# Recognition of a Vibrio cholerae response regulator by a nanobody

A protein surface that mixes charged and nonpolar side chains poses two chemical problems at once. A binder must cover the nonpolar groups closely, and it must supply partners for the polar groups that it takes away from water. Here the target was a response regulator transcription factor from Vibrio cholerae, or possibly one domain of it, and the binder was a nanobody of 113 residues.

Target sequence: MKIMIVEDDRIQATSLKLKLRQLGLDDVILAENGFAALELCNKVGIDLMFCDIRMRQFDGISFFTKIT

Starting nanobody: EVQLVESGGGVVQPGGSLRLSCVASRIDVARYSTAWYRQTPGNQRDWLATITSFGDLVYADSVKGRFTVSRDNAKNTVYLQMNSLRPEDTALYYCRDGRYDYWGQGTLVTVSS

A model of the two together, with the target as the first chain:
């Protein structure tokens, strides 16, 4: 299962990645903004995405609209 | 304003290696992802690999195991190490920033015997 975390705060992103690893979910990609996330979503299969809706460059609603 | 400059291209024989460089100006490679693409004449640019600002590496299946991306934050540079090169790797190679606004001018790689 390939997971993506979309988060511009490095501490929050790495904290969530560590929590996922503790649950046995090791295949995790961190993307710093919606532009990077959208590019990678179009190129590789992502099964689950965690997106911080308060990101400065991209709110979660705008990003979600672009991936659909 | 933002500039990305690729270098390190050249002519090599099949099985050879090259290291490409992407030097960035006015964008911090530590804060934004950098992607490598290549293009042959008459075709769309093909994605090869991405390094995210967090340092995660993602590769296209066509280059996985042969190409490696690395980053030197002090030089504001991203590298593409290409090993086991084949004639079908002949292309113009580009880097792109994670804001999708800017491309470099490209560096030509020719693999022929």

All structures and effects described here were computed, and none was measured. Residues are numbered sequentially along each chain rather than by an antibody scheme. Every substitution was made in the nanobody, and each candidate was built from and compared with the current lead, the best design up to that point. The first lead was the starting nanobody, which had no reliably predicted position on the target.

Candidate 1. Ser53Asn in CDR2, the second binding loop, was paired with Tyr100Trp in CDR3, the third. Neither original residue had contacts that could be assigned. The predicted effect was negative. The added amide and larger ring left the binding mode unresolved, so no structural reason could be given.

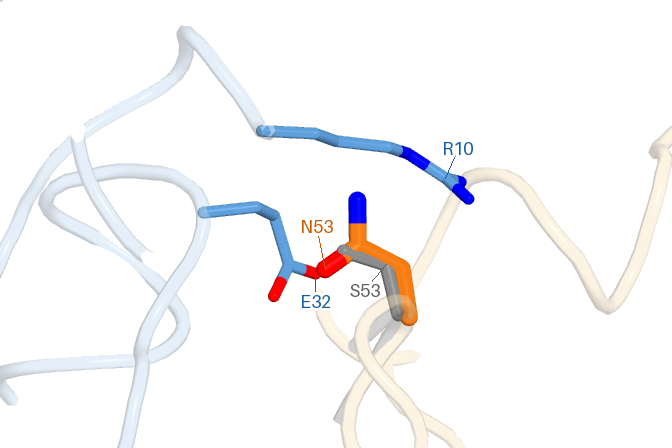
Ser53Asn with target Arg10 and Glu32; in the close-ups the old side chain is gray, the new one orange and the target's residues blue. These views use one predicted model apiece and draw its polar contacts as dashes; a bond that most other predictions lack is treated as absent in the text.

Candidate 2. Thr52Ile, Phe54Leu and Asp56Glu altered three CDR2 residues whose partners were unknown. Predicted affinity decreased. The candidate had traded a hydroxyl and an aromatic ring for aliphatic groups and lengthened an acid, but its placement remained too uncertain to say which mattered.

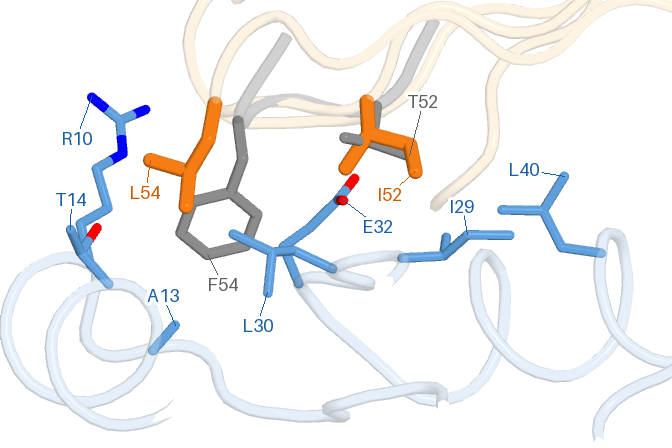
Phe54Leu and Thr52Ile, with target Arg10, Ala13, Ile29, Leu30 and Glu32.

Candidate 3. Ser53Asp and Tyr100Asn revisited the first pair of positions, still without known contacts, using an acid and an amide. These substitutions were expected to hurt. No dependable complex emerged to explain why.

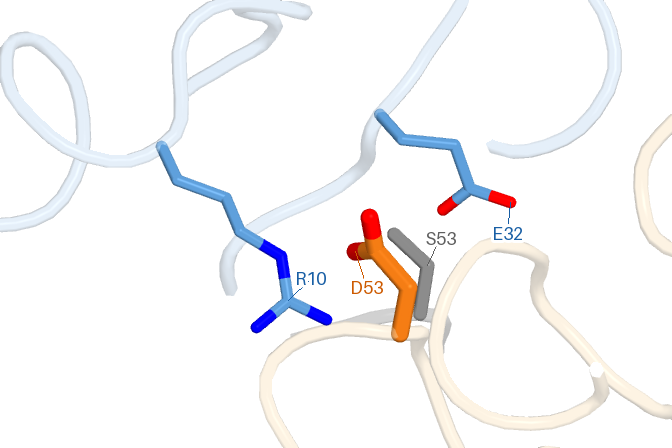
Ser53Asp, with target Arg10 and Glu32.

Candidate 4. Arg31His and Ser33Val in CDR1 accompanied Ser53Tyr, all at positions with no established partners. The combination was expected to reduce affinity. The nanobody again found no definite position, and the starting sequence remained the current lead.

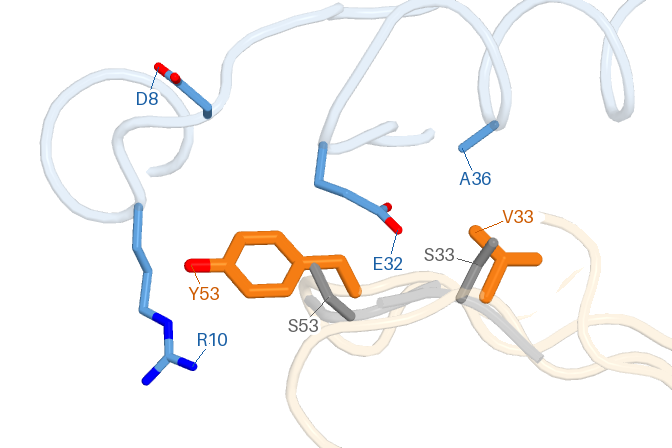
Ser53Tyr and Ser33Val, with target Asp8, Arg10, Glu32 and Ala36.

Candidate 5. Gly98Tyr added a ring to CDR3, while Asp101Gly removed an acid; neither old residue had assignable contacts. Predicted affinity increased greatly, and this candidate became the current lead. In the now well-defined complex, Tyr98 lay against Phe35, Ala36 and Glu39 on a target helix and made a backbone hydrogen bond to target Asn33. Gly101 only grazed target Phe35. The tyrosine plausibly covered a patch that glycine could not, although losing a negative charge may also have helped on this acidic surface. The two effects were not separated.

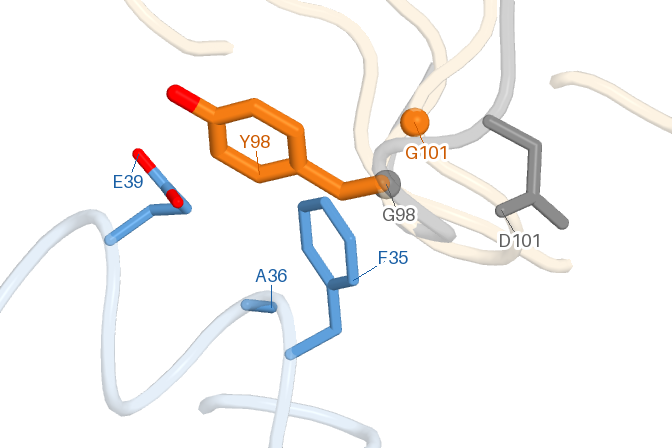
Gly98Tyr and Asp101Gly, with target Phe35, Ala36 and Glu39.

Candidate 6. Tyr32Gln replaced a CDR1 residue that brushed target Glu32 and Asn33, and Tyr98Asn replaced the ring on target Phe35, Ala36 and Glu39. The predicted effect was strongly negative. The complex could no longer be placed reliably. A short, polar asparagine probably covered the helix poorly, though the substitution at position 32 may have contributed.

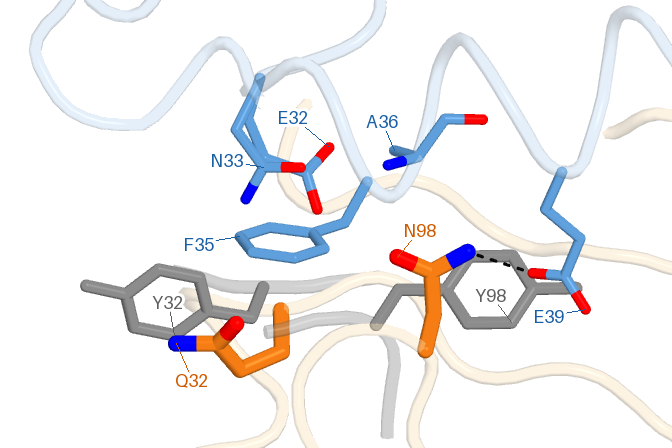
Tyr98Asn and Tyr32Gln, with target Glu32, Asn33, Phe35, Ala36 and Glu39.

Candidate 7. Ser33Lys and Tyr100Asp were combined. Ser33 had hydrogen-bonded to target Glu32 through both backbone and side chain, whereas Tyr100 had scarcely reached target Phe35. The pair was expected to hurt severely. No clear binding mode survived. Although lysine complements glutamate in charge, it may have been too long for a site that suited a compact hydroxyl, and the new acid was a second possible cause.

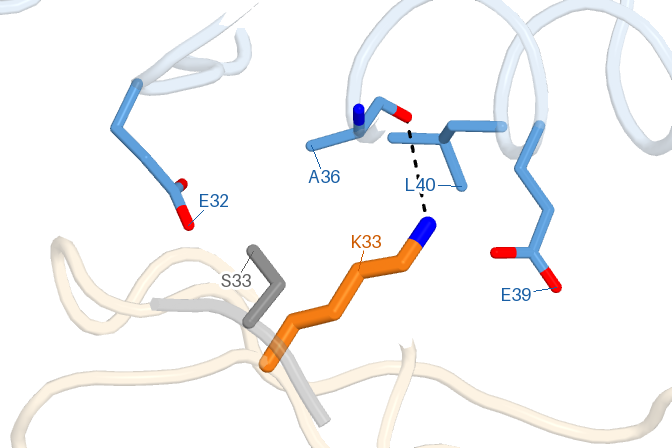
Ser33Lys, with target Glu32, Ala36, Glu39 and Leu40.

Candidate 8. Phe54Leu replaced a ring that rested on target Arg10, Ala13, Leu30 and Glu32, and Gly101Ser added a side chain at the edge of target Phe35. Predicted affinity decreased. Ser101 now packed against that phenylalanine, but Leu54 kept only target Ala13 and Leu30, and the nanobody's Ser53 lost its side-chain hydrogen bond to target Glu32. The nanobody's Arg31 also approached the like charge of target Arg10. These costs apparently outweighed small gains elsewhere, suggesting that a flat ring suited position 54 better.

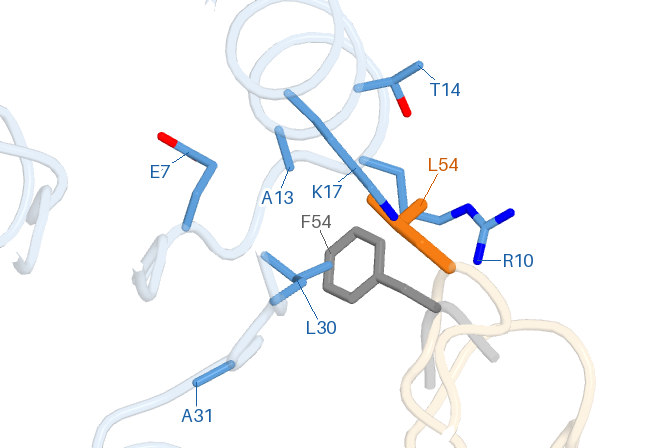
Phe54Leu, with target Arg10, Ala13 and Leu30 among the surrounding residues.

Candidate 9. Phe54Tyr added a hydroxyl to the same ring, and Tyr98Met put a flexible thioether in place of the ring on the target helix. The predicted effect was essentially neutral, and the current lead was retained. Tyr54 kept the earlier packing, added target Ala31 and hydrogen-bonded to the backbone of target Glu7. Met98 preserved the tyrosine's partners, so an aromatic group was not essential there in this combination. However, the nanobody's Arg96 lost its salt bridge with target Glu39 and its contact with Phe35. Gains and losses may have cancelled.

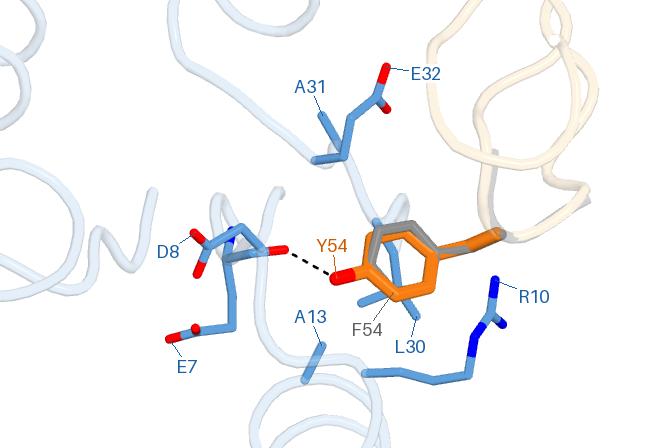
Phe54Tyr, with target Glu7, Arg10, Ala13, Leu30, Ala31 and Glu32.

Candidate 10. Ser33Val removed the hydroxyl bonded to target Glu32, while Tyr98Leu replaced the ring covering target Phe35, Ala36 and Glu39. Together they were expected to reduce affinity sharply. The nanobody's position became uncertain. Valine has no side-chain hydrogen-bond donor, and branched leucine may lack the reach of tyrosine or methionine, so both sites could have suffered.

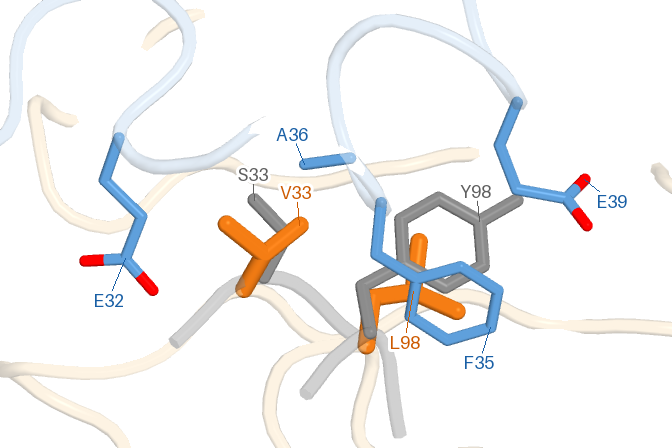
Tyr98Leu and Ser33Val, with target Glu32, Phe35, Ala36 and Glu39.

Candidate 11. Asp56Ser and Arg99Tyr each removed a charge. Asp56 had formed a salt bridge with target Lys17, touched Ile29 and hydrogen-bonded to the backbone of Leu30; Arg99 had only skimmed target Asn33 and Phe35. The predicted effect was positive, and both substitutions entered the current lead. Ser56 gave up the salt bridge but kept the other interactions, while Tyr99 stayed peripheral. The nanobody's Thr52 gained a hydrogen bond to the backbone of target Leu30, and framework Tyr37 and Trp47 reached target Lys43 and Val44, respectively, although Ser53 lost a hydrogen bond to target Glu32. A small neutral residue may have seated CDR2 better along the target strand, but neither substitution was tested alone.

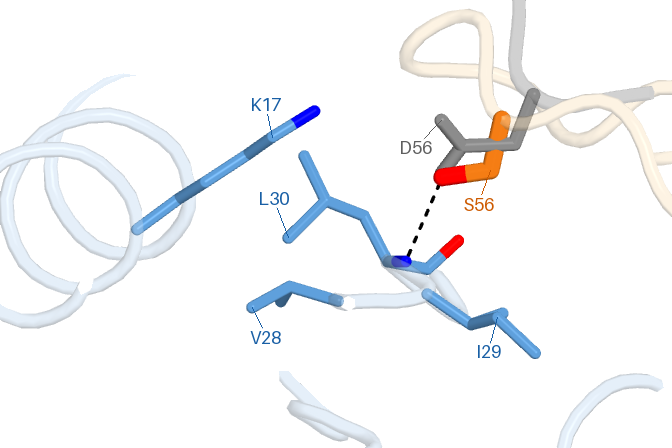
Asp56Ser, with target Lys17, Val28, Ile29 and Leu30.

Candidate 12. Thr52Ser removed a methyl group from a residue that both packed against target Leu30 and hydrogen-bonded to its backbone. Asp97Gly removed a side chain in marginal contact with target Phe35. Predicted affinity decreased steeply. No trustworthy arrangement remained. The methyl may have provided packing and oriented the hydroxyl, or glycine may have loosened CDR3 next to Tyr98.

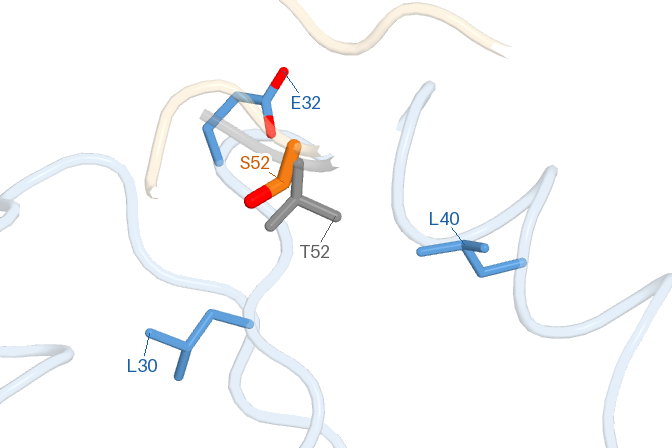
Thr52Ser, with target Leu30, Glu32 and Leu40.

Candidate 13. Tyr32Ala trimmed the ring lying lightly on target Glu32 and Asn33. Ser53Leu enlarged a residue that contacted target Glu32 and made a backbone hydrogen bond to it. The pair was expected to hurt. Leu53 kept both interactions, and Ala32 retained slight contact with target Glu32 alone. Framework Tyr37 left target Lys43, while Trp47 gained target Leu40. These modest shifts did not clearly explain the result, though leucine is a poor chemical neighbor for a carboxylate.

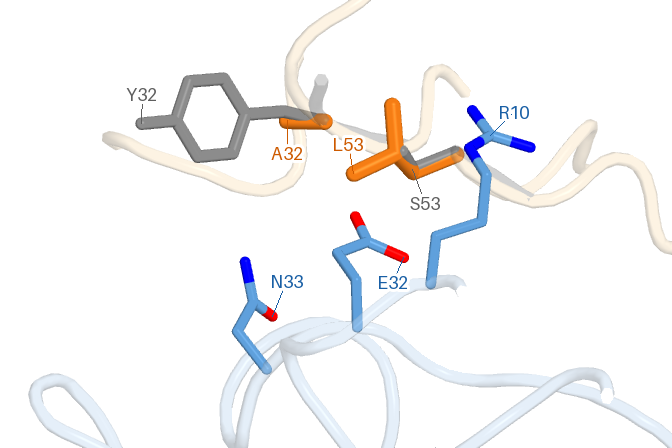
Ser53Leu and Tyr32Ala, with target Arg10, Glu32 and Asn33.

Candidate 14. Tyr32His, Phe54His and Gly55Asp were introduced together. Tyr32 had been peripheral, Phe54 had lain against target Asp8, Asp9, Arg10, Ala13, Leu30 and Glu32, and Gly55 had no persistent partner. The set was expected to enhance affinity and became the current lead. His32 remained peripheral. His54 packed less widely, on target Arg10, Leu30 and Glu32, but hydrogen-bonded to the backbone of Glu7. Asp55 formed a salt bridge with target Arg10, and Ser53 regained its side-chain hydrogen bond to target Glu32. Better polar matching probably outweighed the approach of framework Arg71 to the like-charged target Arg10, though no single substitution could be credited.

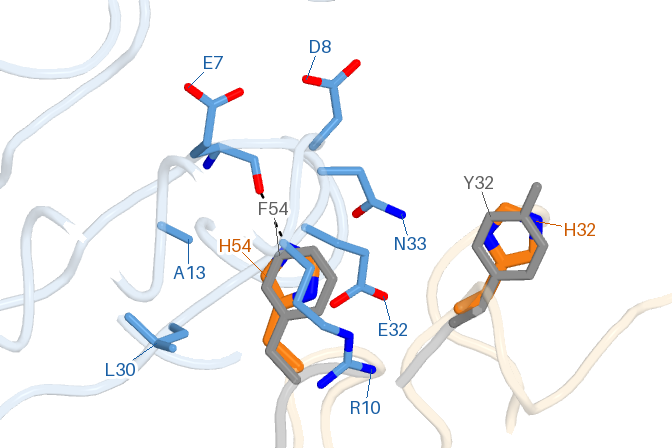
Phe54His and Tyr32His, with target Glu7, Arg10, Leu30, Glu32 and Asn33.

Candidate 15. Ala30Tyr enlarged a CDR1 residue with no lasting target contact, and Thr50Asn replaced one resting on target Leu40. The predicted effect was negative. Yet Tyr30 packed against target Arg10 and hydrogen-bonded to it, Asn50 still touched target Leu40, and Tyr98 reached that leucine too. The contacts did not account for the loss, although burying an amide against leucine may have carried a cost.

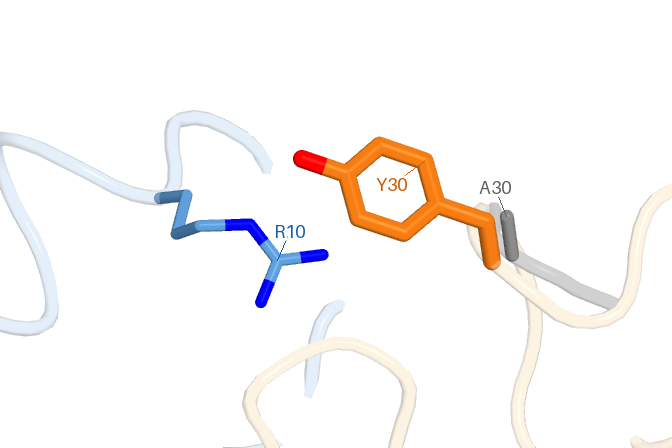
Ala30Tyr, with target Arg10.

Candidate 16. Ser33Pro and Ser53Val replaced two serines hydrogen-bonded to target Glu32, and Tyr98Leu replaced the ring on the target helix. A large decrease in affinity was predicted. Pro33, lacking both a hydroxyl and a backbone NH, made neither of serine's bonds. Val53 kept its backbone bonds to target Arg10 and Glu32 but lost the side-chain bond. Leu98 touched only target Glu39, and the nanobody's Tyr37, Thr52 and Arg96 also lost packing. The glutamate and the helix thus both appeared less well served.

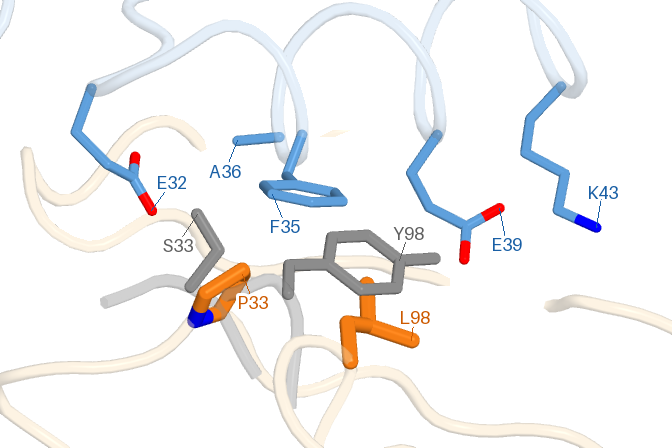
Tyr98Leu and Ser33Pro, with target Glu32, Phe35, Ala36, Glu39 and Lys43.

Candidate 17. Asp55Asn and Arg96Ser neutralized the partners of target Arg10 and Glu39, respectively, while Ser56Arg enlarged the residue beside target Ile29 and Leu30. The combination was expected to reduce affinity greatly. The model gave no reliable complex. Loss of the salt bridges, crowding at the strand, or both could have been responsible.

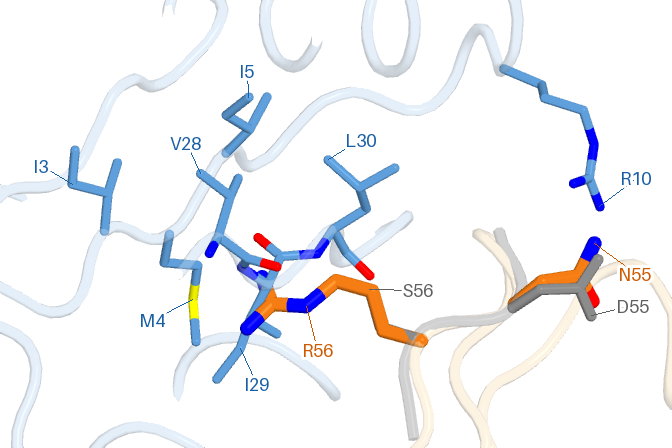
Ser56Arg and Asp55Asn, laid onto the earlier design's pose, with target Arg10, Val28, Ile29 and Leu30.

Candidate 18. Ser56Trp replaced the serine bonded to the backbone of target Leu30, and Arg96Lys replaced the arginine that touched target Phe35 and paired with Glu39. The predicted effect was markedly negative. The binding mode was again undefined, even though position 96 kept its charge. The indole may have been too bulky, or lysine may have failed to reproduce the packing and hydrogen bonding of a flat guanidinium group.

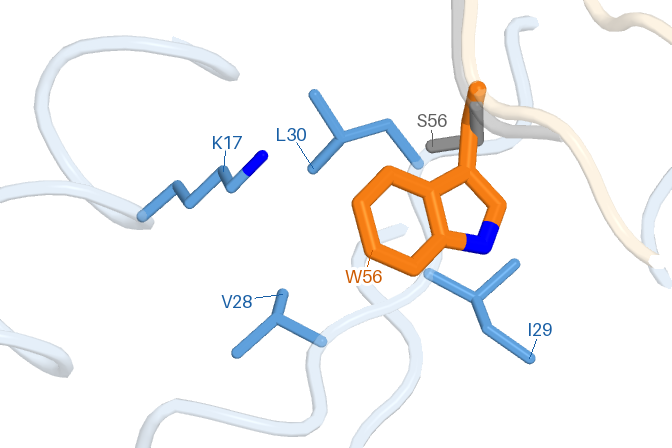
Ser56Trp, with target Lys17, Val28, Ile29 and Leu30.

Candidate 19. Ser33His, Thr52Tyr and Ser56Met enlarged three hydroxyl-bearing residues, the first bonded to target Glu32 and the others to the backbone of target Leu30. Predicted affinity decreased substantially. The nanobody could not be positioned with confidence, which was consistent with these polar interactions requiring short side chains.

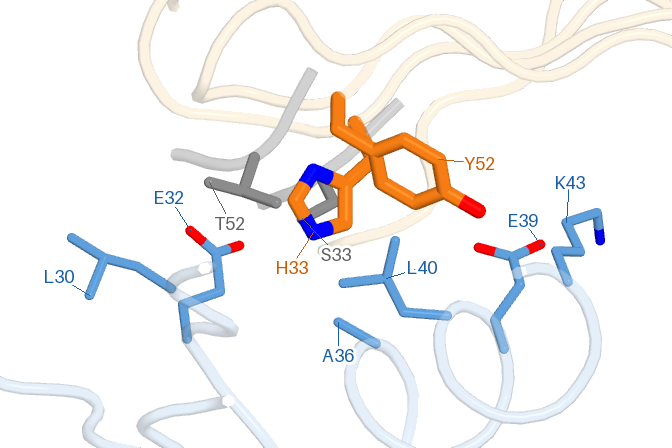
Thr52Tyr and Ser33His, with target Leu30, Glu32, Ala36, Glu39 and Leu40.

The best design overall was candidate 14, which had a confidently modelled interface and far higher predicted affinity than the starting nanobody. It carried Gly98Tyr and Asp101Gly from candidate 5, Asp56Ser and Arg99Tyr from candidate 11, and its own Tyr32His, Phe54His and Gly55Asp.

Final nanobody: EVQLVESGGGVVQPGGSLRLSCVASRIDVARHSTAWYRQTPGNQRDWLATITSHDSLVYADSVKGRFTVSRDNAKNTVYLQMNSLRPEDTALYYCRDYYYGYWGQGTLVTVSS

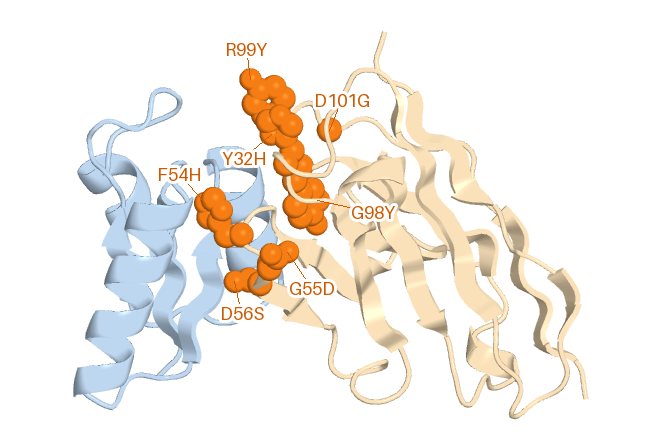
The whole final complex, with the target pale blue, the nanobody pale orange and the side chains that differ from the start shown as orange spheres.

For this target, the predictions favored small hydroxyl-bearing residues along the strand and adjoining loop: nanobody Ser33 and Ser53 for target Glu32, and Thr52 and Ser56 for the backbone of target Leu30. Beside them they favored a ring at position 54, with histidine able to reach the backbone of target Glu7, and Asp55 opposite target Arg10. On the target helix, they favored a long or broad side chain at position 98, tyrosine or possibly methionine, over Phe35 and Ala36, together with Arg96 opposite Glu39. Nanobody Tyr37, Trp47, Thr50 and Val58 completed the interface around target Ile29, Leu40, Lys43 and Val44.

The predictions disfavored bulky residues at positions 33, 52 and 56, nonpolar replacements for the serines at target Glu32, leucine at 54, and leucine or asparagine at 98. Because every candidate combined substitutions, these preferences remained inferences about individual positions. Extra contacts did not ensure higher predicted affinity, and the favored designs matched both the size and the polarity of each side chain to its place on the target.